Biochemist: How does a binder grip a patch of strands and loops rich in alanine and proline, whose side chains offer neither charge nor hydrogen bonds? That is the problem on this DUF4334 domain-containing protein from Pseudomonas.

The target sequence is: MMQTLHSLSLSQLLARYRQLPAAEQLIGCWRAEFIGPWWLRGSAGPSIALSGMPGWYGKRFVDAQAAVNLRRRGGQLLELLPMRYSAQPSWLDGQPCVALDYGQATRRPWRWVRDELRQLDPQHCLCLTFVDLPGLRRLGFPFLLVREA

The starting nanobody is: QVQLQESGGGLVQAGGSLRLSCTTSGFTSIFSAMSWFRQAPGEEREFVGAIFANGSYKDYADSVKGRFTISRDNAKNTFYLQMNSLKTEDTAVYYCAKTKYSASSRERWSPEYWGQGTQVTVSS

Predicted starting complex, target first:
Amino acid sequence: MMQTLHSLSLSQLLARYRQLPAAEQLIGCWRAEFIGPWWLRGSAGPSIALSGMPGWYGKRFVDAQAAVNLRRRGGQLLELLPMRYSAQPSWLDGQPCVALDYGQATRRPWRWVRDELRQLDPQHCLCLTFVDLPGLRRLGFPFLLVREA
Amino acid sequence: QVQLQESGGGLVQAGGSLRLSCTTSGFTSIFSAMSWFRQAPGEEREFVGAIFANGSYKDYADSVKGRFTISRDNAKNTFYLQMNSLKTEDTAVYYCAKTKYSASSRERWSPEYWGQGTQVTVSS
């Protein structure tokens, strides 16, 4: 399953995303994986690190409205950059998804970041990161969330 | 106790307008919604439209699309069904319902609690 996602182009991943239902039952911890073409996967980690979240591990959905990012530091997972999530129409296709946002008080660049989640299966969400800047609002950057036990 | 109170029903001539209100309390899920259904005599209840509790997404039955609009107040306690260009076939008892959305269900809008209903009669 994951090997197939690594072989897809960005366009193919966006097309797959359009076919998926809104994510459900999110409470808990999810590990992030970068997916798509090698150049996108290779650049994603450094970009996130330079934006203030080196060692980004994934996300934890705390309750029905709150989530936090997780980063690895010295063998431990630290929480940072809290988010709120809600049901929203997707920026890609206007159909329902779960959207995460950081709020206007959050430091740059995170105040411009919106993540969207749709469900691949009970253990995996296909996710898109959007940046609210000119020319970028419709360009979704893919990643995968994998549920942890 | 769930409390759903519809109001605004009545008699109206074809081509006219009515506005229904539904007052409720509390939502527990990001996919919580309010929906409107209607039931004509001898018929099953029919979906009219729905709105997410947060107001972000609305859906309508094809038979009412363009004529009916669902909205909510700022306090998220009252939901409205604005019915324009009414036809005699719109005659029914209208129910509001607390509803859950599920994209994987055959019925995307799943009512959990129903109001008591309000009669709308459209005369020719």

Structural biologist: Every structure here is computed, and every effect comes from comparing predicted interfaces, so nothing is measured. Numbering runs sequentially along each chain, without an antibody scheme. Each step alters the best design so far, the parent sequence.

Biochemist: The first step makes two swaps in the binder, F52->L and E112->D. What do those residues touch?

Structural biologist: F52, in CDR2, rests against target A87 and P96, while E112, in CDR3, has no steady partner. The pair is predicted to weaken binding greatly. The variant cannot be placed reliably on the target, and the two effects cannot be separated here.

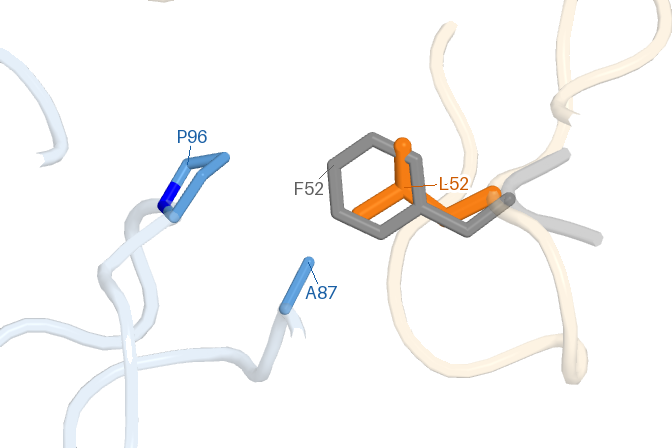
F52->L overlaid on the parent pose, with the old side chain gray, the new one orange, and target A87 and P96 blue. Throughout, dashed lines are the polar contacts of just the one model drawn; only those that persist from model to model count as bonds in the text.

Biochemist: And F52->L alone?

Structural biologist: Removing that ring from target A87 and P96 is enough for a large predicted loss, again with no dependable pose. In this sequence, leucine probably cannot replace the broad aromatic face.

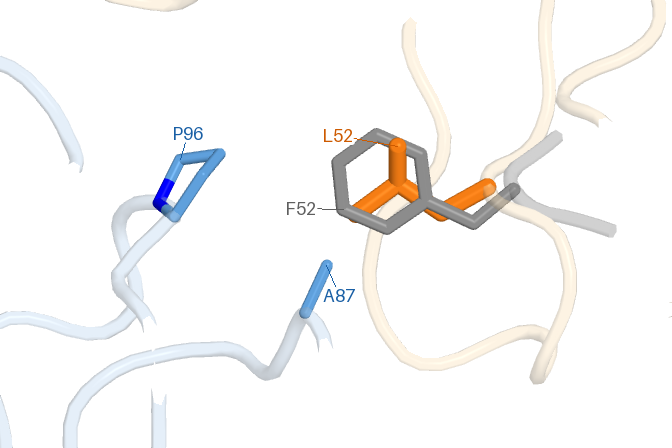
F52->L on the parent pose, beside target A87 and P96.

Biochemist: What about I30->L with S56->L?

Structural biologist: I30, in CDR1, lies against target Y85, S86 and V98. S56, in CDR2, hydrogen-bonds to the backbone of target A87 and touches Q88. The variant ranks far lower, and its placement is uncertain. Leucine lacks serine's hydroxyl and branches differently from isoleucine, so either swap could be responsible.

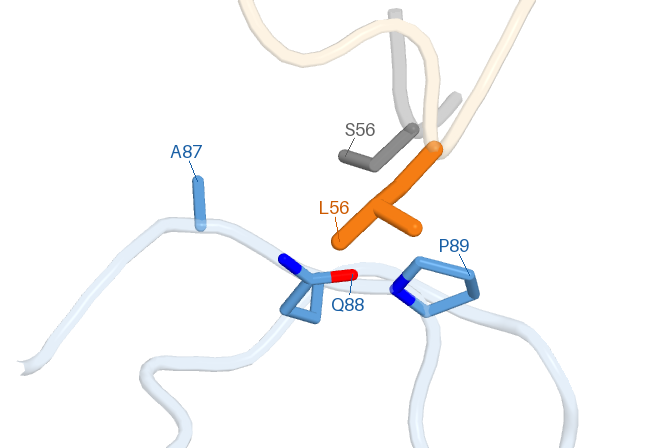
S56->L on the parent pose, near target A87, Q88 and P89.

Biochemist: How does Y57->D fare?

Structural biologist: Y57, in CDR2, leans on target P96. The aspartate version is expected to be a much weaker binder, with no clear pose. Aromatic rings stack well on proline, and a short, charged side chain presumably gives up that packing.

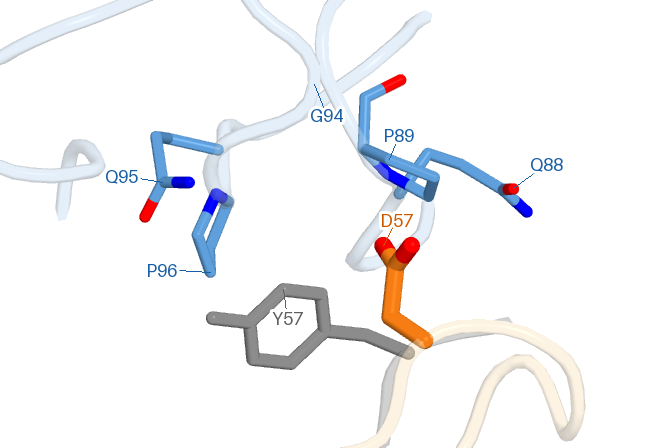
Y57->D on the parent pose, with target Q88, P89 and G94 through P96.

Biochemist: Suppose the swaps are S56->R and S102->K.

Structural biologist: S56 has its bond to the target's A87 backbone, and S102, in CDR3, just grazes target E24. The result is a large predicted loss. No trustworthy pose shows whether lysine reaches that glutamate, and arginine may be too bulky for serine's place against the strand.

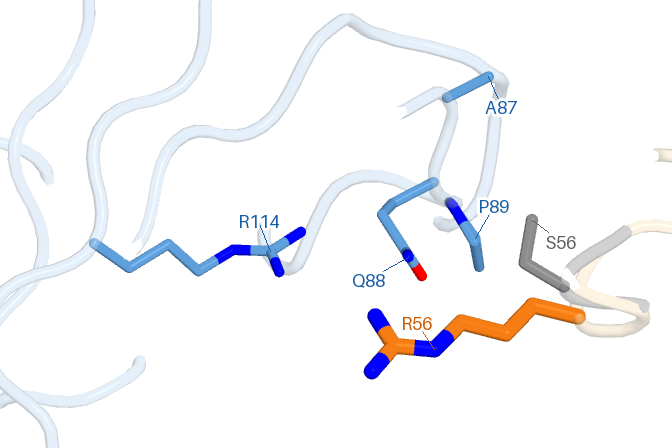
S56->R on the parent pose, with target A87, Q88, P89 and R114.

Biochemist: What happens with N54->R and Y57->V?

Structural biologist: N54, also in CDR2, hydrogen-bonds to the backbone of target A87, while Y57 covers target P96. This variant ranks far lower and has no settled position. Losing either the compact amide or the ring could account for it.

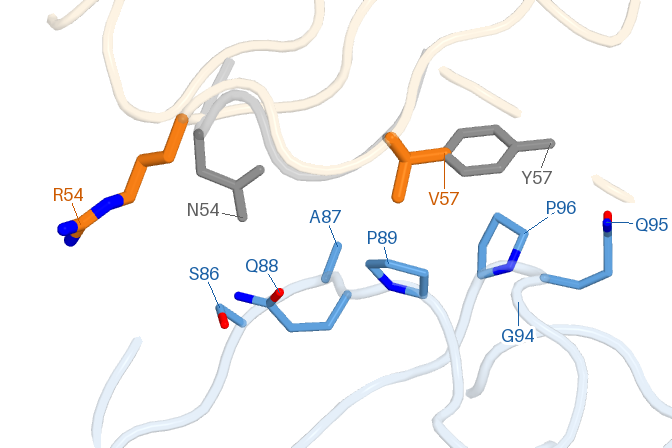
N54->R and Y57->V on the parent pose, along target S86 through P89 and G94 through P96.

Biochemist: And K58->T?

Structural biologist: K58 sits in CDR2 without any lasting target contact. The swap is predicted to strengthen binding, so T58 enters the parent sequence. Threonine has no steady partner either, and the contacts do not explain the gain. Its preference for extended backbone might help support the neighbouring Y57.

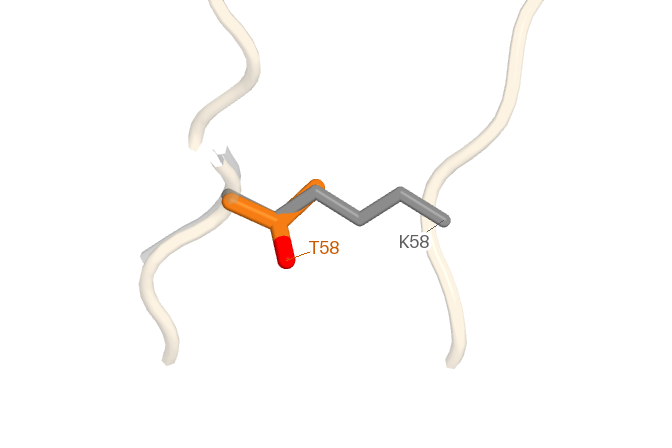
K58->T, with no target residue near enough to draw.

Biochemist: What does I30->T do?

Structural biologist: In the new parent sequence, I30 meets target Y85 and S86. Threonine brings a large predicted loss and leaves the pose unresolved. It keeps the branching near the backbone but is smaller and polar, which suggests that nonpolar bulk matters here.

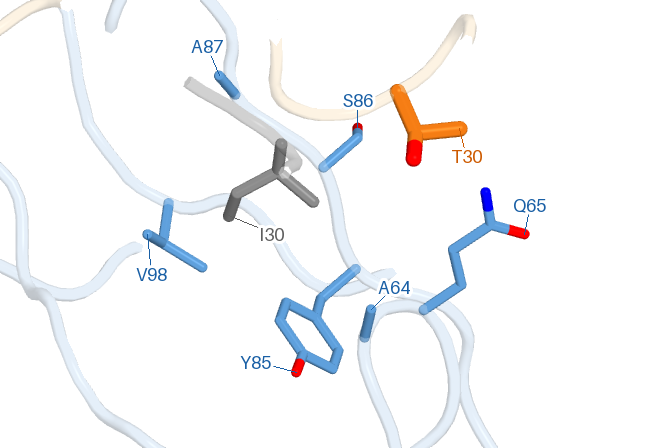
I30->T on the parent pose, with target residues including Y85, S86, A87 and V98.

Biochemist: How about I30->V together with F31->A?

Structural biologist: I30 has those same partners, and F31, next to it in CDR1, nestles against target A22, A87 and V98. The variant is expected to be a far weaker binder, with no reliable placement. Both swaps remove nonpolar surface, a plausible cause, though their shares are unknown.

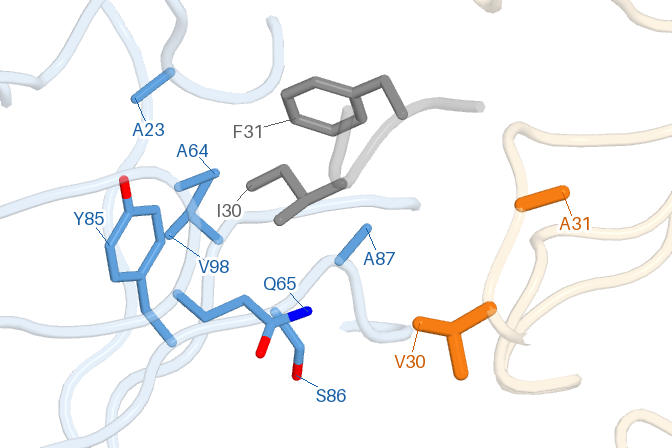
I30->V and F31->A on the parent pose, with target residues including A23, Y85, A87 and V98.

Biochemist: Take S56->G with S104->G.

Structural biologist: S56 engages target A87 and Q88, whereas S104, in CDR3, only brushes target P21. Together the swaps are predicted to weaken binding sharply, and no convincing pose emerges. Glycine removes both hydroxyls and may also loosen both loops.

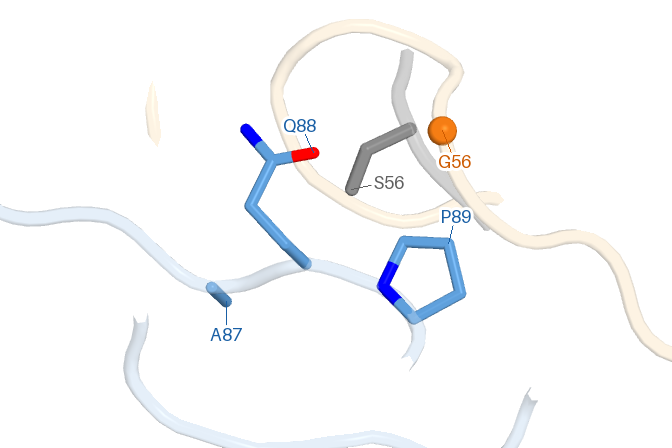
S56->G on the parent pose, beside target A87, Q88 and P89.

Biochemist: And if S104->G comes with F52->L?

Structural biologist: F52 still lies on target A87 and P96, and S104 skims target P21. This combination ranks far lower, without a dependable pose. That resembles F52->L alone, so it says little about the glycine.

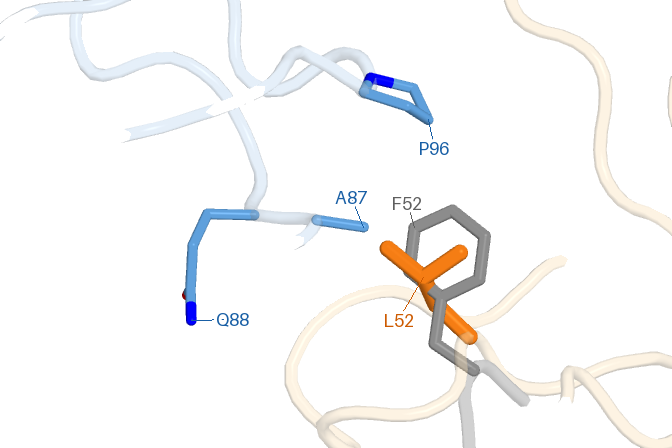
F52->L on the parent pose, near target A87, Q88 and P96.

Biochemist: What comes of I30->T plus Y101->V?

Structural biologist: I30 touches target Y85 and S86, and Y101 reaches from CDR3 to target P96. The predicted loss is large and the placement unclear. Valine may forfeit packing on the proline, but I30->T is already costly alone, so the tyrosine's importance stays open.

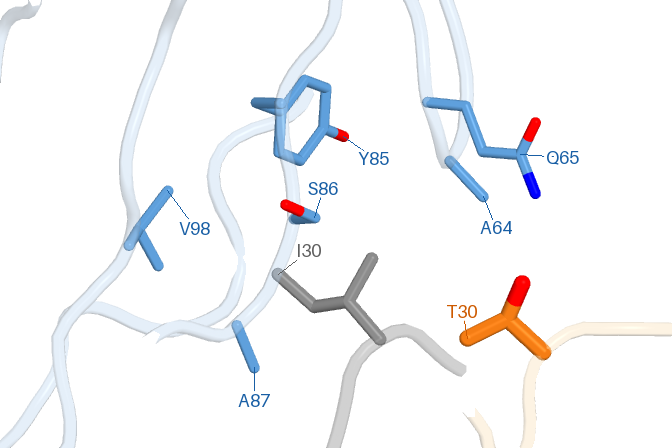
I30->T on the parent pose, among target residues including Y85, S86 and V98.

Biochemist: How does Y57->P compare with the parent sequence?

Structural biologist: Y57 now contacts both P89 and P96 of the target. The proline variant ranks far lower and cannot be positioned with confidence. As with aspartate, the missing ring is a likely cause, and proline could also distort the binder's backbone.

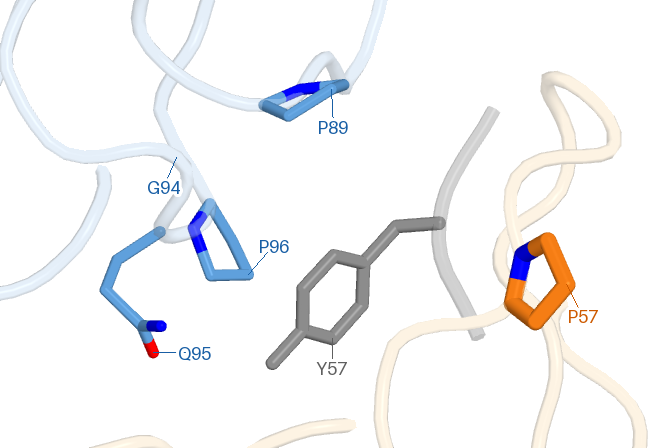
Y57->P on the parent pose, with target P89, G94, Q95 and P96.

Biochemist: Consider F31->V and N54->Y.

Structural biologist: F31 sits against target A22, A87 and V98, and N54 bonds to that same A87's backbone. The swaps are predicted to weaken binding greatly, with no clear pose to inspect. Valine may be too short for the nonpolar patch, or tyrosine too large for the amide's place.

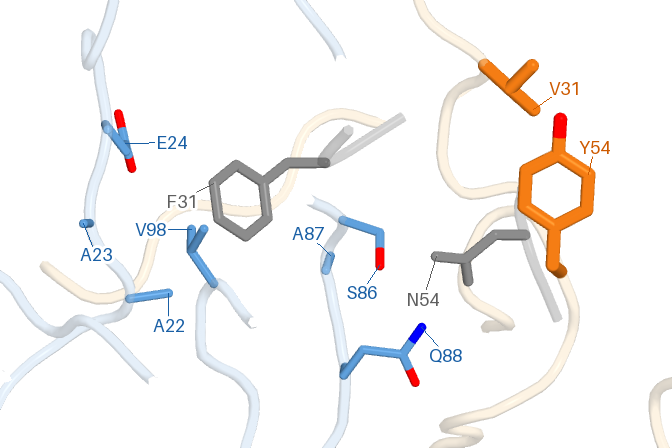
F31->V and N54->Y on the parent pose, with target residues including A22, A87, Q88 and V98.

Biochemist: What about S104->V by itself?

Structural biologist: S104 makes only glancing contact with target P21. Valine gives a large predicted loss and no reliable pose. So light a contact does not explain that, though a branched, nonpolar side chain might disturb the shape of CDR3.

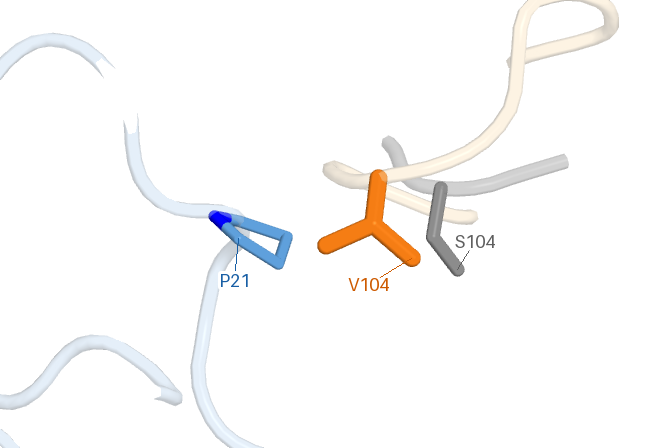
S104->V on the parent pose, next to target P21.

Biochemist: And F52->L paired with S110->R?

Structural biologist: F52 rests on target A87 and P96, while S110, in CDR3, has no steady target contact. This variant is expected to be a stronger binder, and both swaps join the parent sequence. L52 only grazes target A87, and R110 finds no lasting partner. The new contacts appear elsewhere: binder I30 reaches target A87, binder F31 meets target C97, and binder K100 forms a salt bridge with target E24. Since the earlier L52 variants all rank far lower, arginine may shift CDR3 into an arrangement that suits leucine. That is an inference, because S110->R is not tested alone.

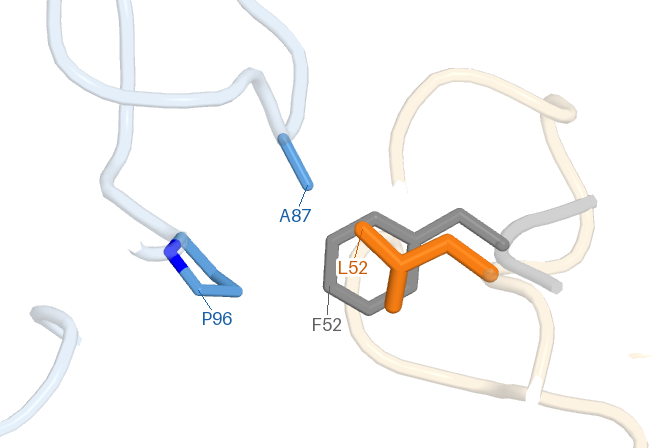
F52->L beside target A87 and P96.

Biochemist: What do M34->V and E107->N do?

Structural biologist: Neither M34 in CDR1 nor E107 in CDR3 touches the target consistently. The pair yields a predicted gain, and both are carried forward. V34 and N107 also lack steady partners, so direct contacts offer no explanation. Altered loop support or the removal of a negative charge might contribute.

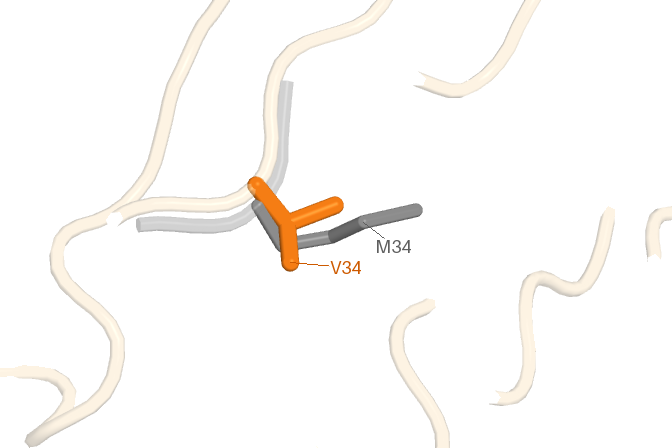
M34->V, with no target residue close enough to show.

Biochemist: How about F31->L with L52->F?

Structural biologist: F31 now spans target A22, A87, P96, C97 and V98, and L52 touches target P96. The variant ranks lower, so the parent sequence stands. F52 lies against target A87 and P96 again, but L31 keeps only target A22, and binder I30 loses target A87. The restored ring at 52 apparently fails to offset the thinner CDR1 packing, although the swaps are not separated.

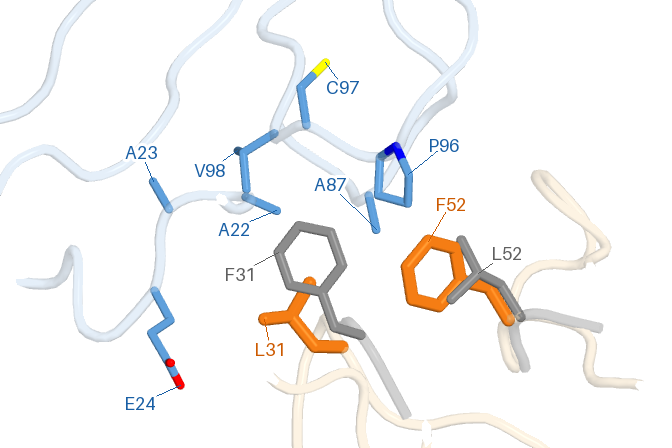
F31->L and L52->F, with target residues including A22, A87, P96, C97 and V98.

Biochemist: Which design ranks highest overall?

Structural biologist: The one carrying M34->V, F52->L, K58->T, E107->N and S110->R. It is expected to be a much stronger binder than the start, with moderate confidence in its modelled interface.

Its sequence is: QVQLQESGGGLVQAGGSLRLSCTTSGFTSIFSAVSWFRQAPGEEREFVGAILANGSYTDYADSVKGRFTISRDNAKNTFYLQMNSLKTEDTAVYYCAKTKYSASSRNRWRPEYWGQGTQVTVSS

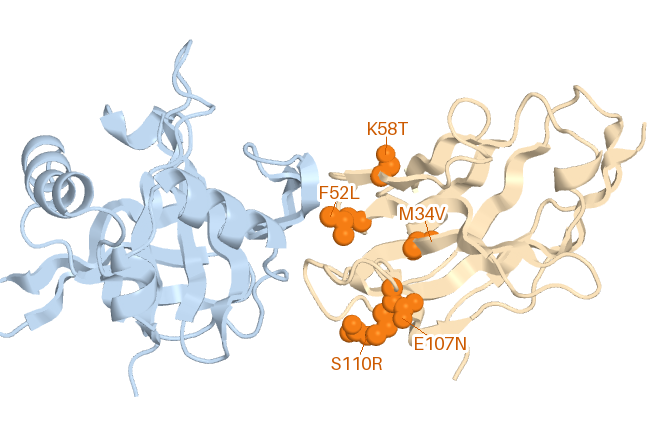
The whole final complex, with the target pale blue, the binder pale orange, and side chains that differ from the start as orange spheres.

Biochemist: So what does this target want from a binder?

Structural biologist: The predictions favor nonpolar and aromatic side chains spread over its alanines and prolines. Binder I30 supplies branched bulk against target Y85, S86 and A87, and binder F31 bridges target A22, A87 and P96 through V98. Binder Y57 covers target P89 and P96 while hydrogen-bonding to Q95, and binder Y101 meets target A22 and P96. Single swaps support I30 and Y57, whereas the evidence for F31 and Y101 comes from paired swaps and modelled contacts.

They also favor small polar residues, the binder's N54 and S56, to bond with the backbone of target A87, though these too change only in pairs. In CDR3, the best model pairs K100 with target E24, hydrogen-bonds R108 to target Q95, and sets A103 against target P21.

The swaps to avoid, on these predictions, are those that make binder position 30 smaller and polar, remove the ring at 31 or 57, put valine at 104, or probably crowd 54 and 56. Position 52 depends on context, with leucine favored only in designs that also carry R110. Every predicted gain includes a swap with no steady target contact, so the predictions favor keeping the main packing and backbone bonds while varying the loop residues around them.